The target is a metallophosphoesterase from Bacteroidota, possibly a single domain of the protein.

Target sequence: MLMAFIDTNPMIPEFYKNSEYGPHVAGQQPERQLDWLDKLLANSDARWKIVVGHHPVYTAGPRTENYDTLAVRKALQPVLEKHKVDVYLSGHEHSMQHLKNSHEHFHQFISGAGSEVTPVRQNLTYNRFVAAEYGFMYFAVNARQLRCSIVDHEGKTTYSTVVSK

Starting nanobody, numbered sequentially along the chain: QVQLVESGGGLVQAGGSLRLSCAASGYTSSIFAVGWFRQAPGKEREGVAAMLLEFGITLYADSVKGRFTISRDKGKNTVYLQMDSLKPEDTATYYCAAILRPLGGSEFSQWGQGTQVTVSS

A model of the two together, with the target as the first chain:
């Protein structure tokens, strides 16, 4: 299993202008990280390819059409799909989500356990499971299956899904 | 600069339990993920469990799911591996490792020294 960890902050043009984030992204070249990721994925024969980043590519949360979501989607989605990445893991949103476009290979999971919970939009075409609740997300992996379980604060499994190969 | 120190290894009978600890020091705010790996003599190192610290996402090798639990104590900068229902096949040197900020890394770049776990039949 390959897990590639990336910084999504430099992929967001507005962050180069924002005084809060500008110092954190200054001097970074998002093209270099994307080129690195492209080569890493191309050269890997791993059965499971997982990419982890802070910002989502898709979301049912408040940031569905937010500038950071759209910027990260533009930069990252082509690389994820080109290499048939199996899973993109992210946070940033304050909800538990499983998102999948029918025409794309990768699944996205959002685990937003934190101090607050924000609403989720029902009826988006890529929603497989969306819940505005605290919870924990677990994965179990073997050569044939990647199983995701979402569990509430009382230990009850509220959602489970399997990605098969 | 991050340092990782494992503890809690030892000899245990099959069906027994151990709790491994991975204590982090230094720039611990730079730690993005902590993983547990194991290596038996003559075998390749394999991933056992991992935690993405910011998101609370956990991952397990299917062979240990339901028997092993990764957890953290934010106050002590410590990640634990609770190992229950231990089998002789779990005998290995166990390592904790971290993925650090920054950035563009797929590598666990910081490793502990390892702790031996021996499960007798």
């Amino acid at each position: 299993m390959l897990m590639a960890f990336i910084d999504t902050n430099p992929m967001i043009p507005e962050f180069y202008k924002n005084s809060e984030y500008g110092p954190h992204v200054a001097g970074q070249q998002p093209e270099r990280q994307l080129d690195w990721l492209d080569k890493l994925l191309a050269n890997s024969d791993a059965r499971w390819k997982i990419v982890v980043g802070h910002h989502p590519v898709y979301t049912a949360g408040p940031r569905t059409e937010n500038y950071d979501t759209l910027a990260v989607r533009k930069a990252l989605q082509p690389v994820l799909e080109k290499h048939k990445v199996d899973v993109y893991l992210s946070g940033h949103e304050h909800s538990m989500q499983h998102l999948k476009n029918s025409h794309e290979h990768f699944h996205q999971f959002i685990s937003g356990a934190g101090s607050e919970v924000t609403p989720v939009r029902q009826n988006l075409t890529y929603n497989r499971f969306v819940a505005a609740e605290y919870g924990f997300m677990y994965f179990a992996v073997n050569a044939r299956q990647l199983r995701c379980s979402i569990v509430d604060h009382e230990g009850k499994t509220t959602y489970s899904t399997v990605v098969s190969k | 600069q991050v340092q990782l120190v494992e503890s809690g290894g030892g000899l245990v009978q099959a069906g027994g339990s151990l709790r491994l600890s991975c204590a982090a020091s230094g720039y611990t705010s730079s730690i993005f993920a902590v993983g547990w790996f194991r290596q038996a003599p003559g075998k390749e190192r394999e991933g056992v469990a991992a935690m993405l610290l910011e998101f609370g996402i956990t991952l397990y090798a299917d062979s240990v799911k339901g028997r092993f639990t990764i957890s953290r104590d934010k106050g002590k900068n410590t990640v634990y591996l609770q190992m229950d229902s231990l089998k002789p096949e779990d005998t290995a040197t166990y390592y904790c490792a971290a993925i650090l900020r920054p950035l563009g890394g797929s590598e666990f770049s910081q490793w502990g020294q390892g702790t031996q776990v021996t499960v007798s039949s």

Every structure and outcome here comes from prediction, and binding has not been measured.

## Mutant 1: positions 52 and 104

Replacing the nanobody's Leu52 with Phe and Gly104 with Ala gives a mutant that scores far below the starting design, which remains the baseline. In CDR2, Phe52 keeps the leucine's contacts with target Met3, Phe5 and Val52 and also reaches Leu89. In CDR3, Ala104 only grazes the target, as the glycine did, but neighboring Gly105 loses its backbone hydrogen bond to target Phe5. The ring may crowd its site, or the added methyl may restrict the loop.

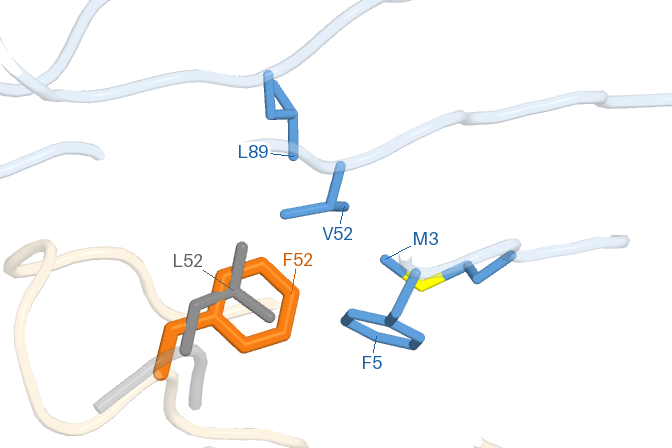
Leu52 to Phe beside target Met3, Phe5, Val52 and Leu89, with the old side chain gray, the new one orange and target residues blue. Dashes in these pictures mark polar contacts in a single prediction; the text follows the consensus of the predictions, so the two can differ.

## Mutant 2: positions 57 and 105

With Ile57 to Leu and Gly105 to Phe, computed binding goes down sharply. Leu57 still lies against target Leu89, Met137 and Phe139 but no longer reaches Ser111. Phe105 trades the glycine's backbone bond to target Phe5 for packing against the helical residues Arg32, Gln33 and Trp36, while binder Ser106 moves from Ala4 and Trp36 to Phe5. Either replacement could be responsible, and neither is kept.

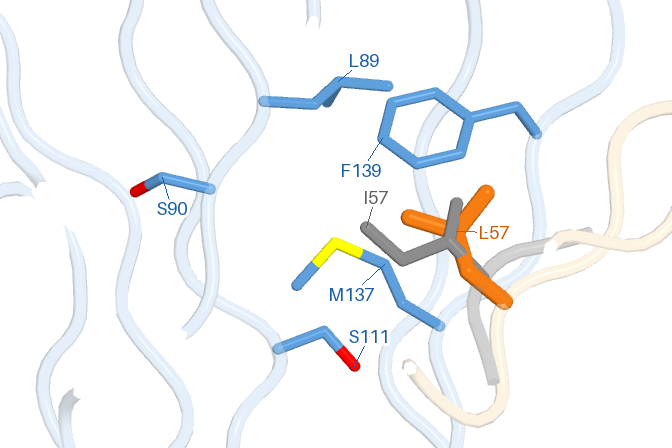
Ile57 to Leu among target Leu89, Ser111, Met137 and Phe139.

## Mutant 3: positions 57 and 105

Ile57 to Met together with Gly105 to Trp scores above the baseline. Met57 retains the isoleucine's contacts and extends to target Phe109 and Ile110, as a flexible, unbranched chain can in a hydrophobic site. Trp105 rests on target Arg32, Gln33 and Trp36. It loses the glycine's backbone bond to Phe5, but binder Ser106 now forms one, and Gly56 gains one to target Met137.

Since Phe105 met the same helix residues, simply reaching them is not enough. The gain could come from the methionine, the larger ring or both, and both enter the baseline.

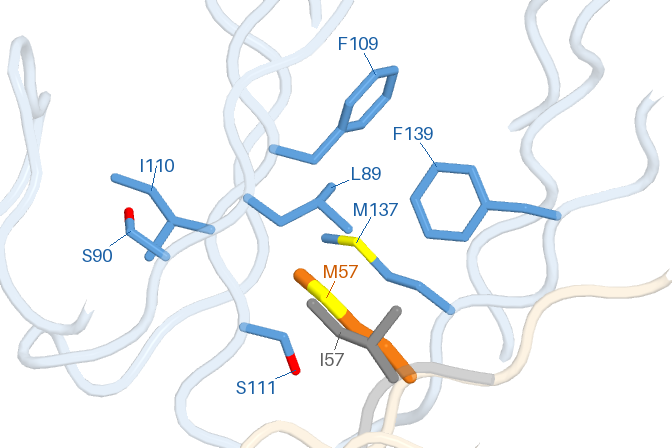
Ile57 to Met among target Leu89, Phe109, Ile110, Ser111, Met137 and Phe139.

## Mutant 4: positions 32 and 55

Phe32 to Ile and Phe55 to Leu bring computed binding down. In CDR1, Ile32 holds on to target Phe5 but falls short of Val52. Leu55 keeps the contact with target Ser90 and the backbone bond to Ser111, exchanging Val52 and Gly91 for Leu89. Binder Phe108 also loses target Phe5. Removing both rings may leave this hydrophobic patch underfilled, so far as a paired change can show. The baseline stands.

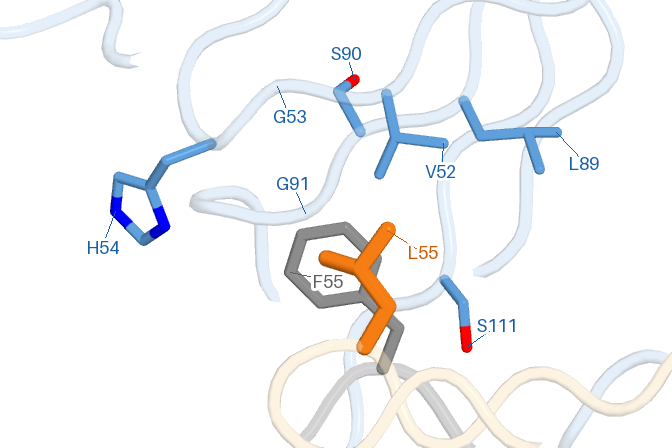
Phe55 to Leu near target Val52, Leu89, Ser90, Gly91 and Ser111.

## Mutant 5: positions 59 and 104

The mutant carrying Leu59 to Tyr and Gly104 to Asn scores far below the baseline. Leu59 had been nestled against target Met3 and Phe139, while Gly104 only skimmed Phe5, Ile6 and Asp7. The new complex cannot be placed reliably, so its contacts are unknown. Tyrosine may be too large and polar for the leucine's site, or the loop may need glycine at 104.

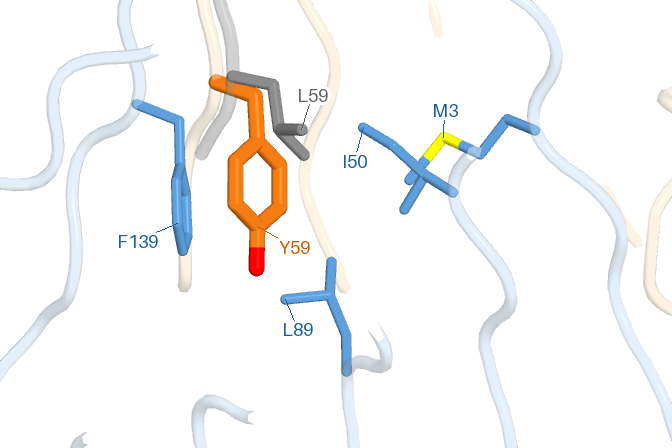
Leu59 to Tyr, laid onto the baseline pose, near target Met3, Ile50, Leu89 and Phe139.

## Mutant 6: positions 56 and 103

Computed binding goes down with Gly56 to Asp and Leu103 to Asn. Asp56 preserves the backbone bond to target Met137 and adds contact with Phe136, whereas Asn103 loses the leucine's hold on target Asp7. Binder Glu107 and Phe108 also come away from target Leu2 and Phe5. A carboxylate beside an aromatic ring probably offers little to offset looser CDR3 packing, and the pair is dropped.

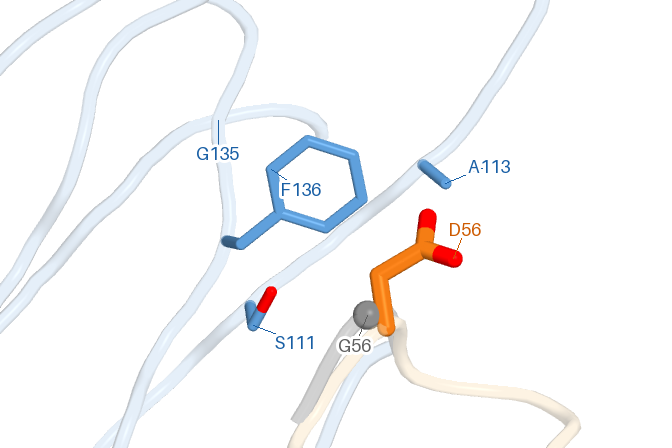
Gly56 to Asp near target Ser111, Ala113, Gly135 and Phe136.

## Mutant 7: positions 55 and 103

Combining Phe55 to Ser with Leu103 to Lys puts the score far below the baseline. Ser55 maintains the backbone bond to target Ser111 but gives up the ring's packing on Val52, Ser90 and Gly91. Lys103 forms no lasting contact, even though the leucine it replaces touched the acidic target Asp7. Lost nonpolar packing is a plausible cause, at either position.

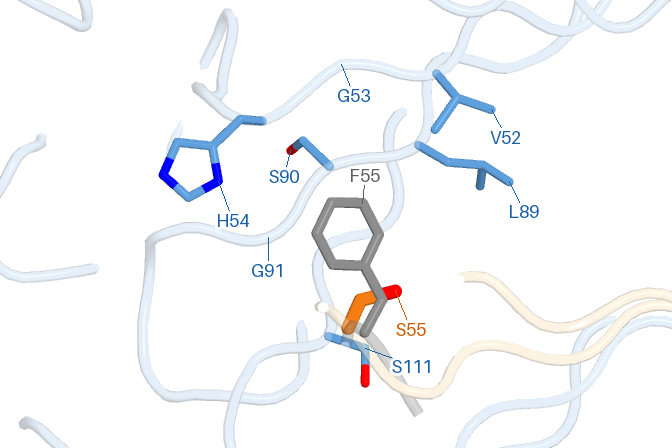
Phe55 to Ser near target Val52, Ser90, Gly91 and Ser111.

## Mutant 8: position 108

On its own, Phe108 to Trp sends computed binding up. Both rings lie against target Phe5, and with tryptophan in place binder Gly104 gains a backbone bond to that same residue. The broader ring probably covers Phe5 better and may help seat CDR3 along the target strand. Trp108 joins the baseline.

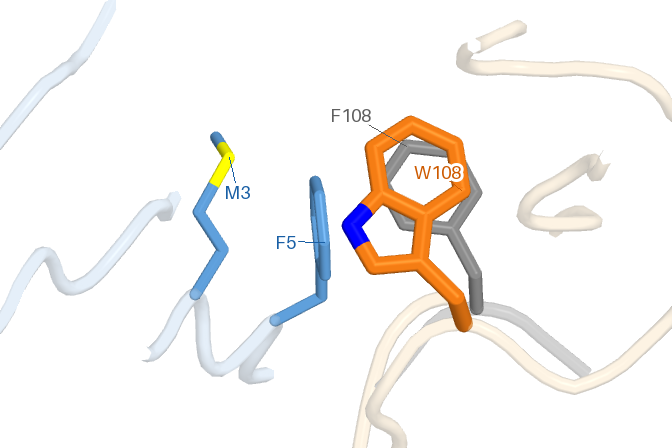
Phe108 to Trp beside target Met3 and Phe5.

## Mutant 9: position 55

Phe55 to Glu scores far below the baseline. The ring had packed on target Ser90 and Gly91, with a backbone bond to Ser111. Glu55 instead hydrogen-bonds to target His54 and the backbone of His92, and the nanobody shifts its pose. Binder Gly56 loses its bond to target Met137, and Met57 leaves Leu89. The carboxylate seems to find polar partners at the expense of the fit around it.

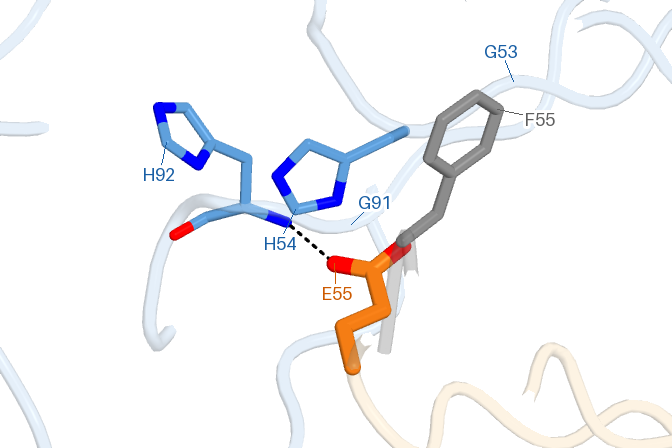
Phe55 to Glu near target Gly53, His54, Gly91 and His92, with the old binder laid onto the new pose.

## Mutant 10: position 32

Computed binding goes down steeply with Phe32 to His. Like isoleucine earlier, histidine keeps target Phe5 but misses Val52. CDR3 loosens as well, with binder Gly104 and Trp108 both losing target Phe5. This suggests that the larger, nonpolar phenyl ring supports the whole cluster around that residue, and Phe32 stays.

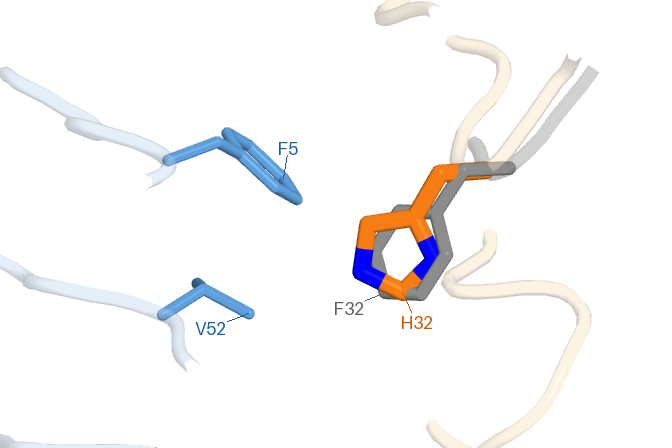
Phe32 to His beside target Phe5 and Val52.

## Mutant 11: position 57

Changing Met57 to Phe leaves the mutant far below the baseline in score. The ring touches everything the methionine did and adds target Ser90, so its contacts do not explain the drop. A rigid ring may strain a site that a flexible chain fills comfortably.

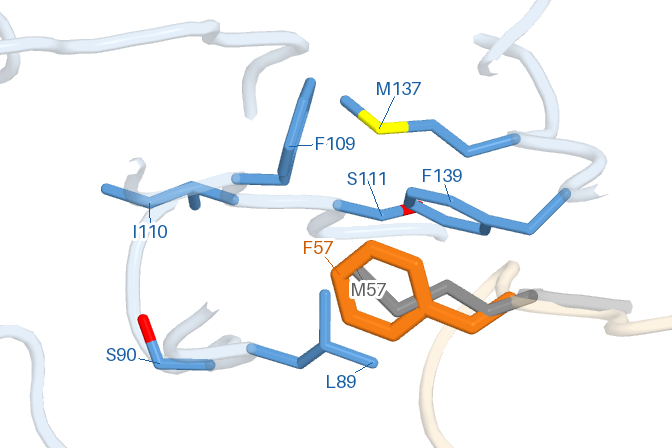
Met57 to Phe among target Leu89, Ser90, Phe109, Ile110, Ser111, Met137 and Phe139.

## Mutant 12: position 54

With the nanobody's Glu54 changed to Lys, computed binding goes down by a large margin. Either side chain merely brushes target Ala113, so direct contacts give no clear reason. Elsewhere, binder Thr58 loses target Tyr138 and Gly104 loses its bond to Phe5. The charge reversal may act indirectly, through electrostatics or loop shape.

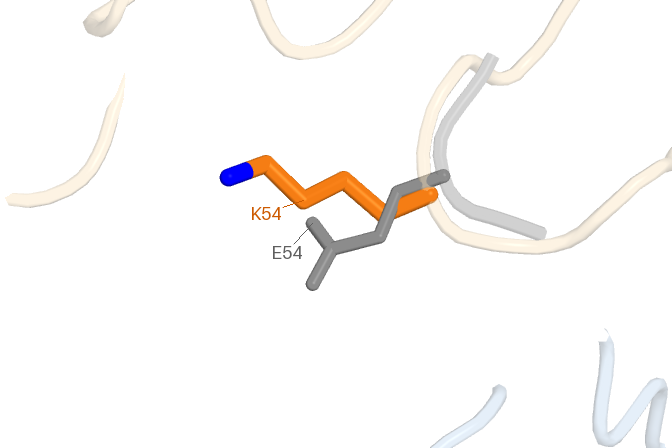
Glu54 to Lys, with no target residue close enough to be drawn.

## Mutant 13: position 55

Phe55 to Val scores far below the baseline. Valine touches target Val52 and Ser90 but loses Gly91 and the backbone bond to Ser111, and adjacent Gly56 loses its bond to target Met137. Being hydrophobic is evidently not enough here: a short side chain branched close to the backbone may distort this part of CDR2.

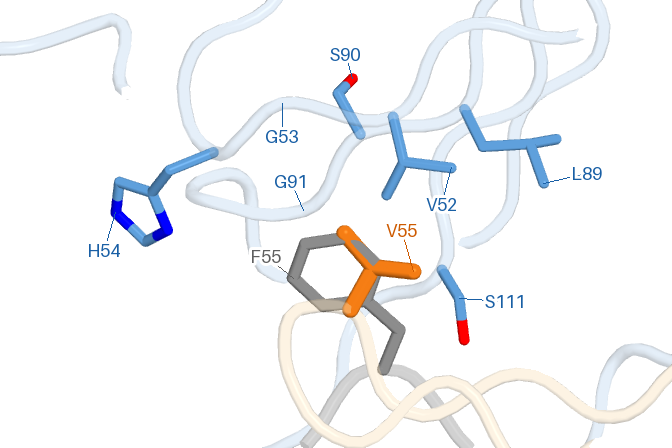
Phe55 to Val near target Val52, Ser90, Gly91 and Ser111.

## Mutant 14: position 33

For the nanobody's Ala33 to Lys, computed binding goes down markedly. The alanine sits at the fringe of target Phe5, and with lysine the prediction yields no dependable arrangement of the complex. There is probably little room for a long, charged chain beside this nonpolar patch.

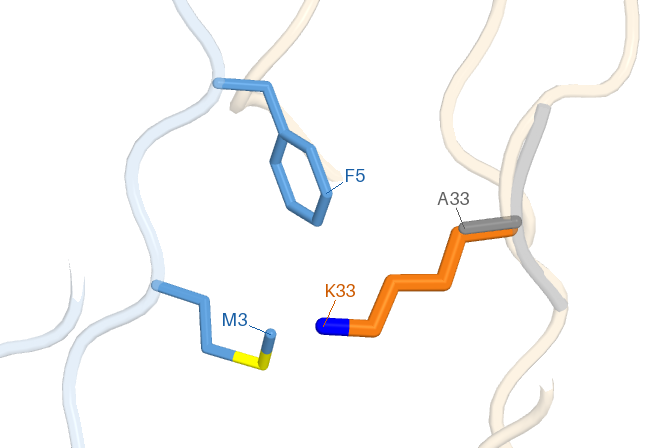
Ala33 to Lys, laid onto the baseline pose, near target Met3 and Phe5.

## Mutant 15: positions 55 and 58

Phe55 to Leu paired with Thr58 to Ile scores above the baseline, and both replacements are kept. Leu55 retains target Ser90 and the backbone bond to Ser111, trading Gly91 for Leu89. Ile58 preserves the threonine's backbone bonds to target Met137 and Phe139 and its packing on Tyr138. In CDR3, the backbone bond from Gly104 moves from target Phe5 to Asp7, and Trp105 lets go of Arg32.

Isoleucine keeps a strand-friendly branched shape while offering Tyr138 a more hydrophobic surface, which may help. Leu55 also appeared in mutant 4, which scored lower with a different partner and baseline, so the credit cannot be divided.

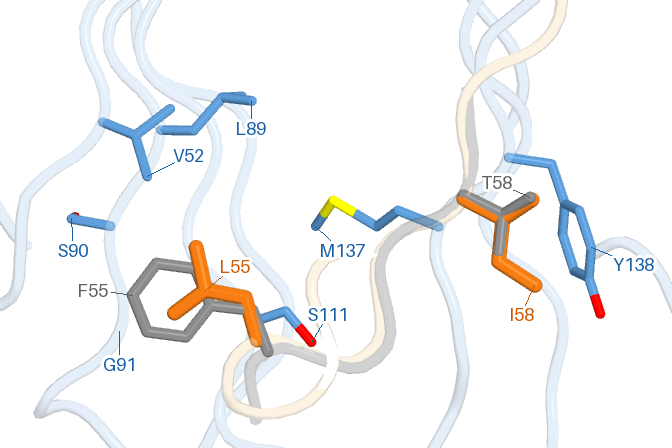
Phe55 to Leu and Thr58 to Ile near target Leu89, Ser90, Ser111, Met137 and Tyr138.

## What the predictions favor

Mutant 15 is the best design overall and scores far above the start, with a confidently modelled interface. It carries Leu55, Met57, Ile58, Trp105 and Trp108.

Final sequence: QVQLVESGGGLVQAGGSLRLSCAASGYTSSIFAVGWFRQAPGKEREGVAAMLLELGMILYADSVKGRFTISRDKGKNTVYLQMDSLKPEDTATYYCAAILRPLGWSEWSQWGQGTQVTVSS

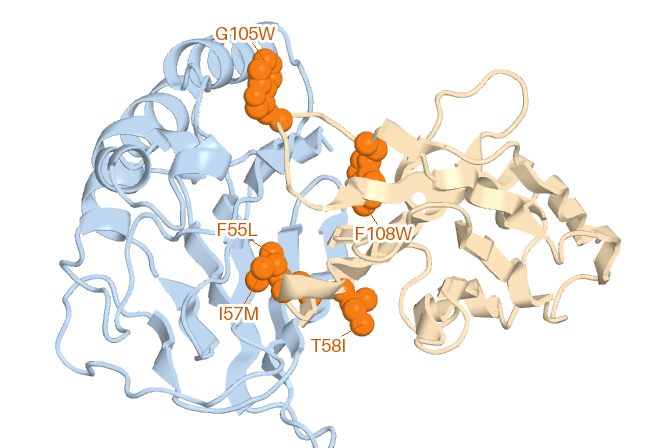
The final complex, with the target pale blue, the nanobody pale orange and side chains that differ from the start shown as orange spheres.

The predictions favor a binder that pairs its backbone with the target's strands and covers the nonpolar side chains between them. Binder Gly56, Ile58, Tyr60 and Asp62 hydrogen-bond along the target backbone at Met137, Phe139 and Val141, with Asp62 adding a salt bridge to Arg147. Binder Gly104 and Ser106 pair with target Asp7 and Phe5.

Around target Phe5, the preferred binder residues are Phe at 32, a small residue at 33 and Trp at 108, supported by Leu52 and Ile99. Near target Leu89 and Phe139, the models favor flexible Met at 57, with Leu retained at 59 and Leu or Phe at 55. Trp105 against the target's Trp36 helix and Ile58 against Tyr138 fit well, although each arrived with another replacement.

Avoid small or charged residues at binder position 55, His at 32, Lys at 33 or 54, and Phe at 57. Gly104 and Leu103 are safest left alone, though they were only changed in pairs. Extra contacts and new hydrogen bonds do not by themselves raise predicted binding, which tends to favor nonpolar side chains that fit while leaving the backbone pairing intact.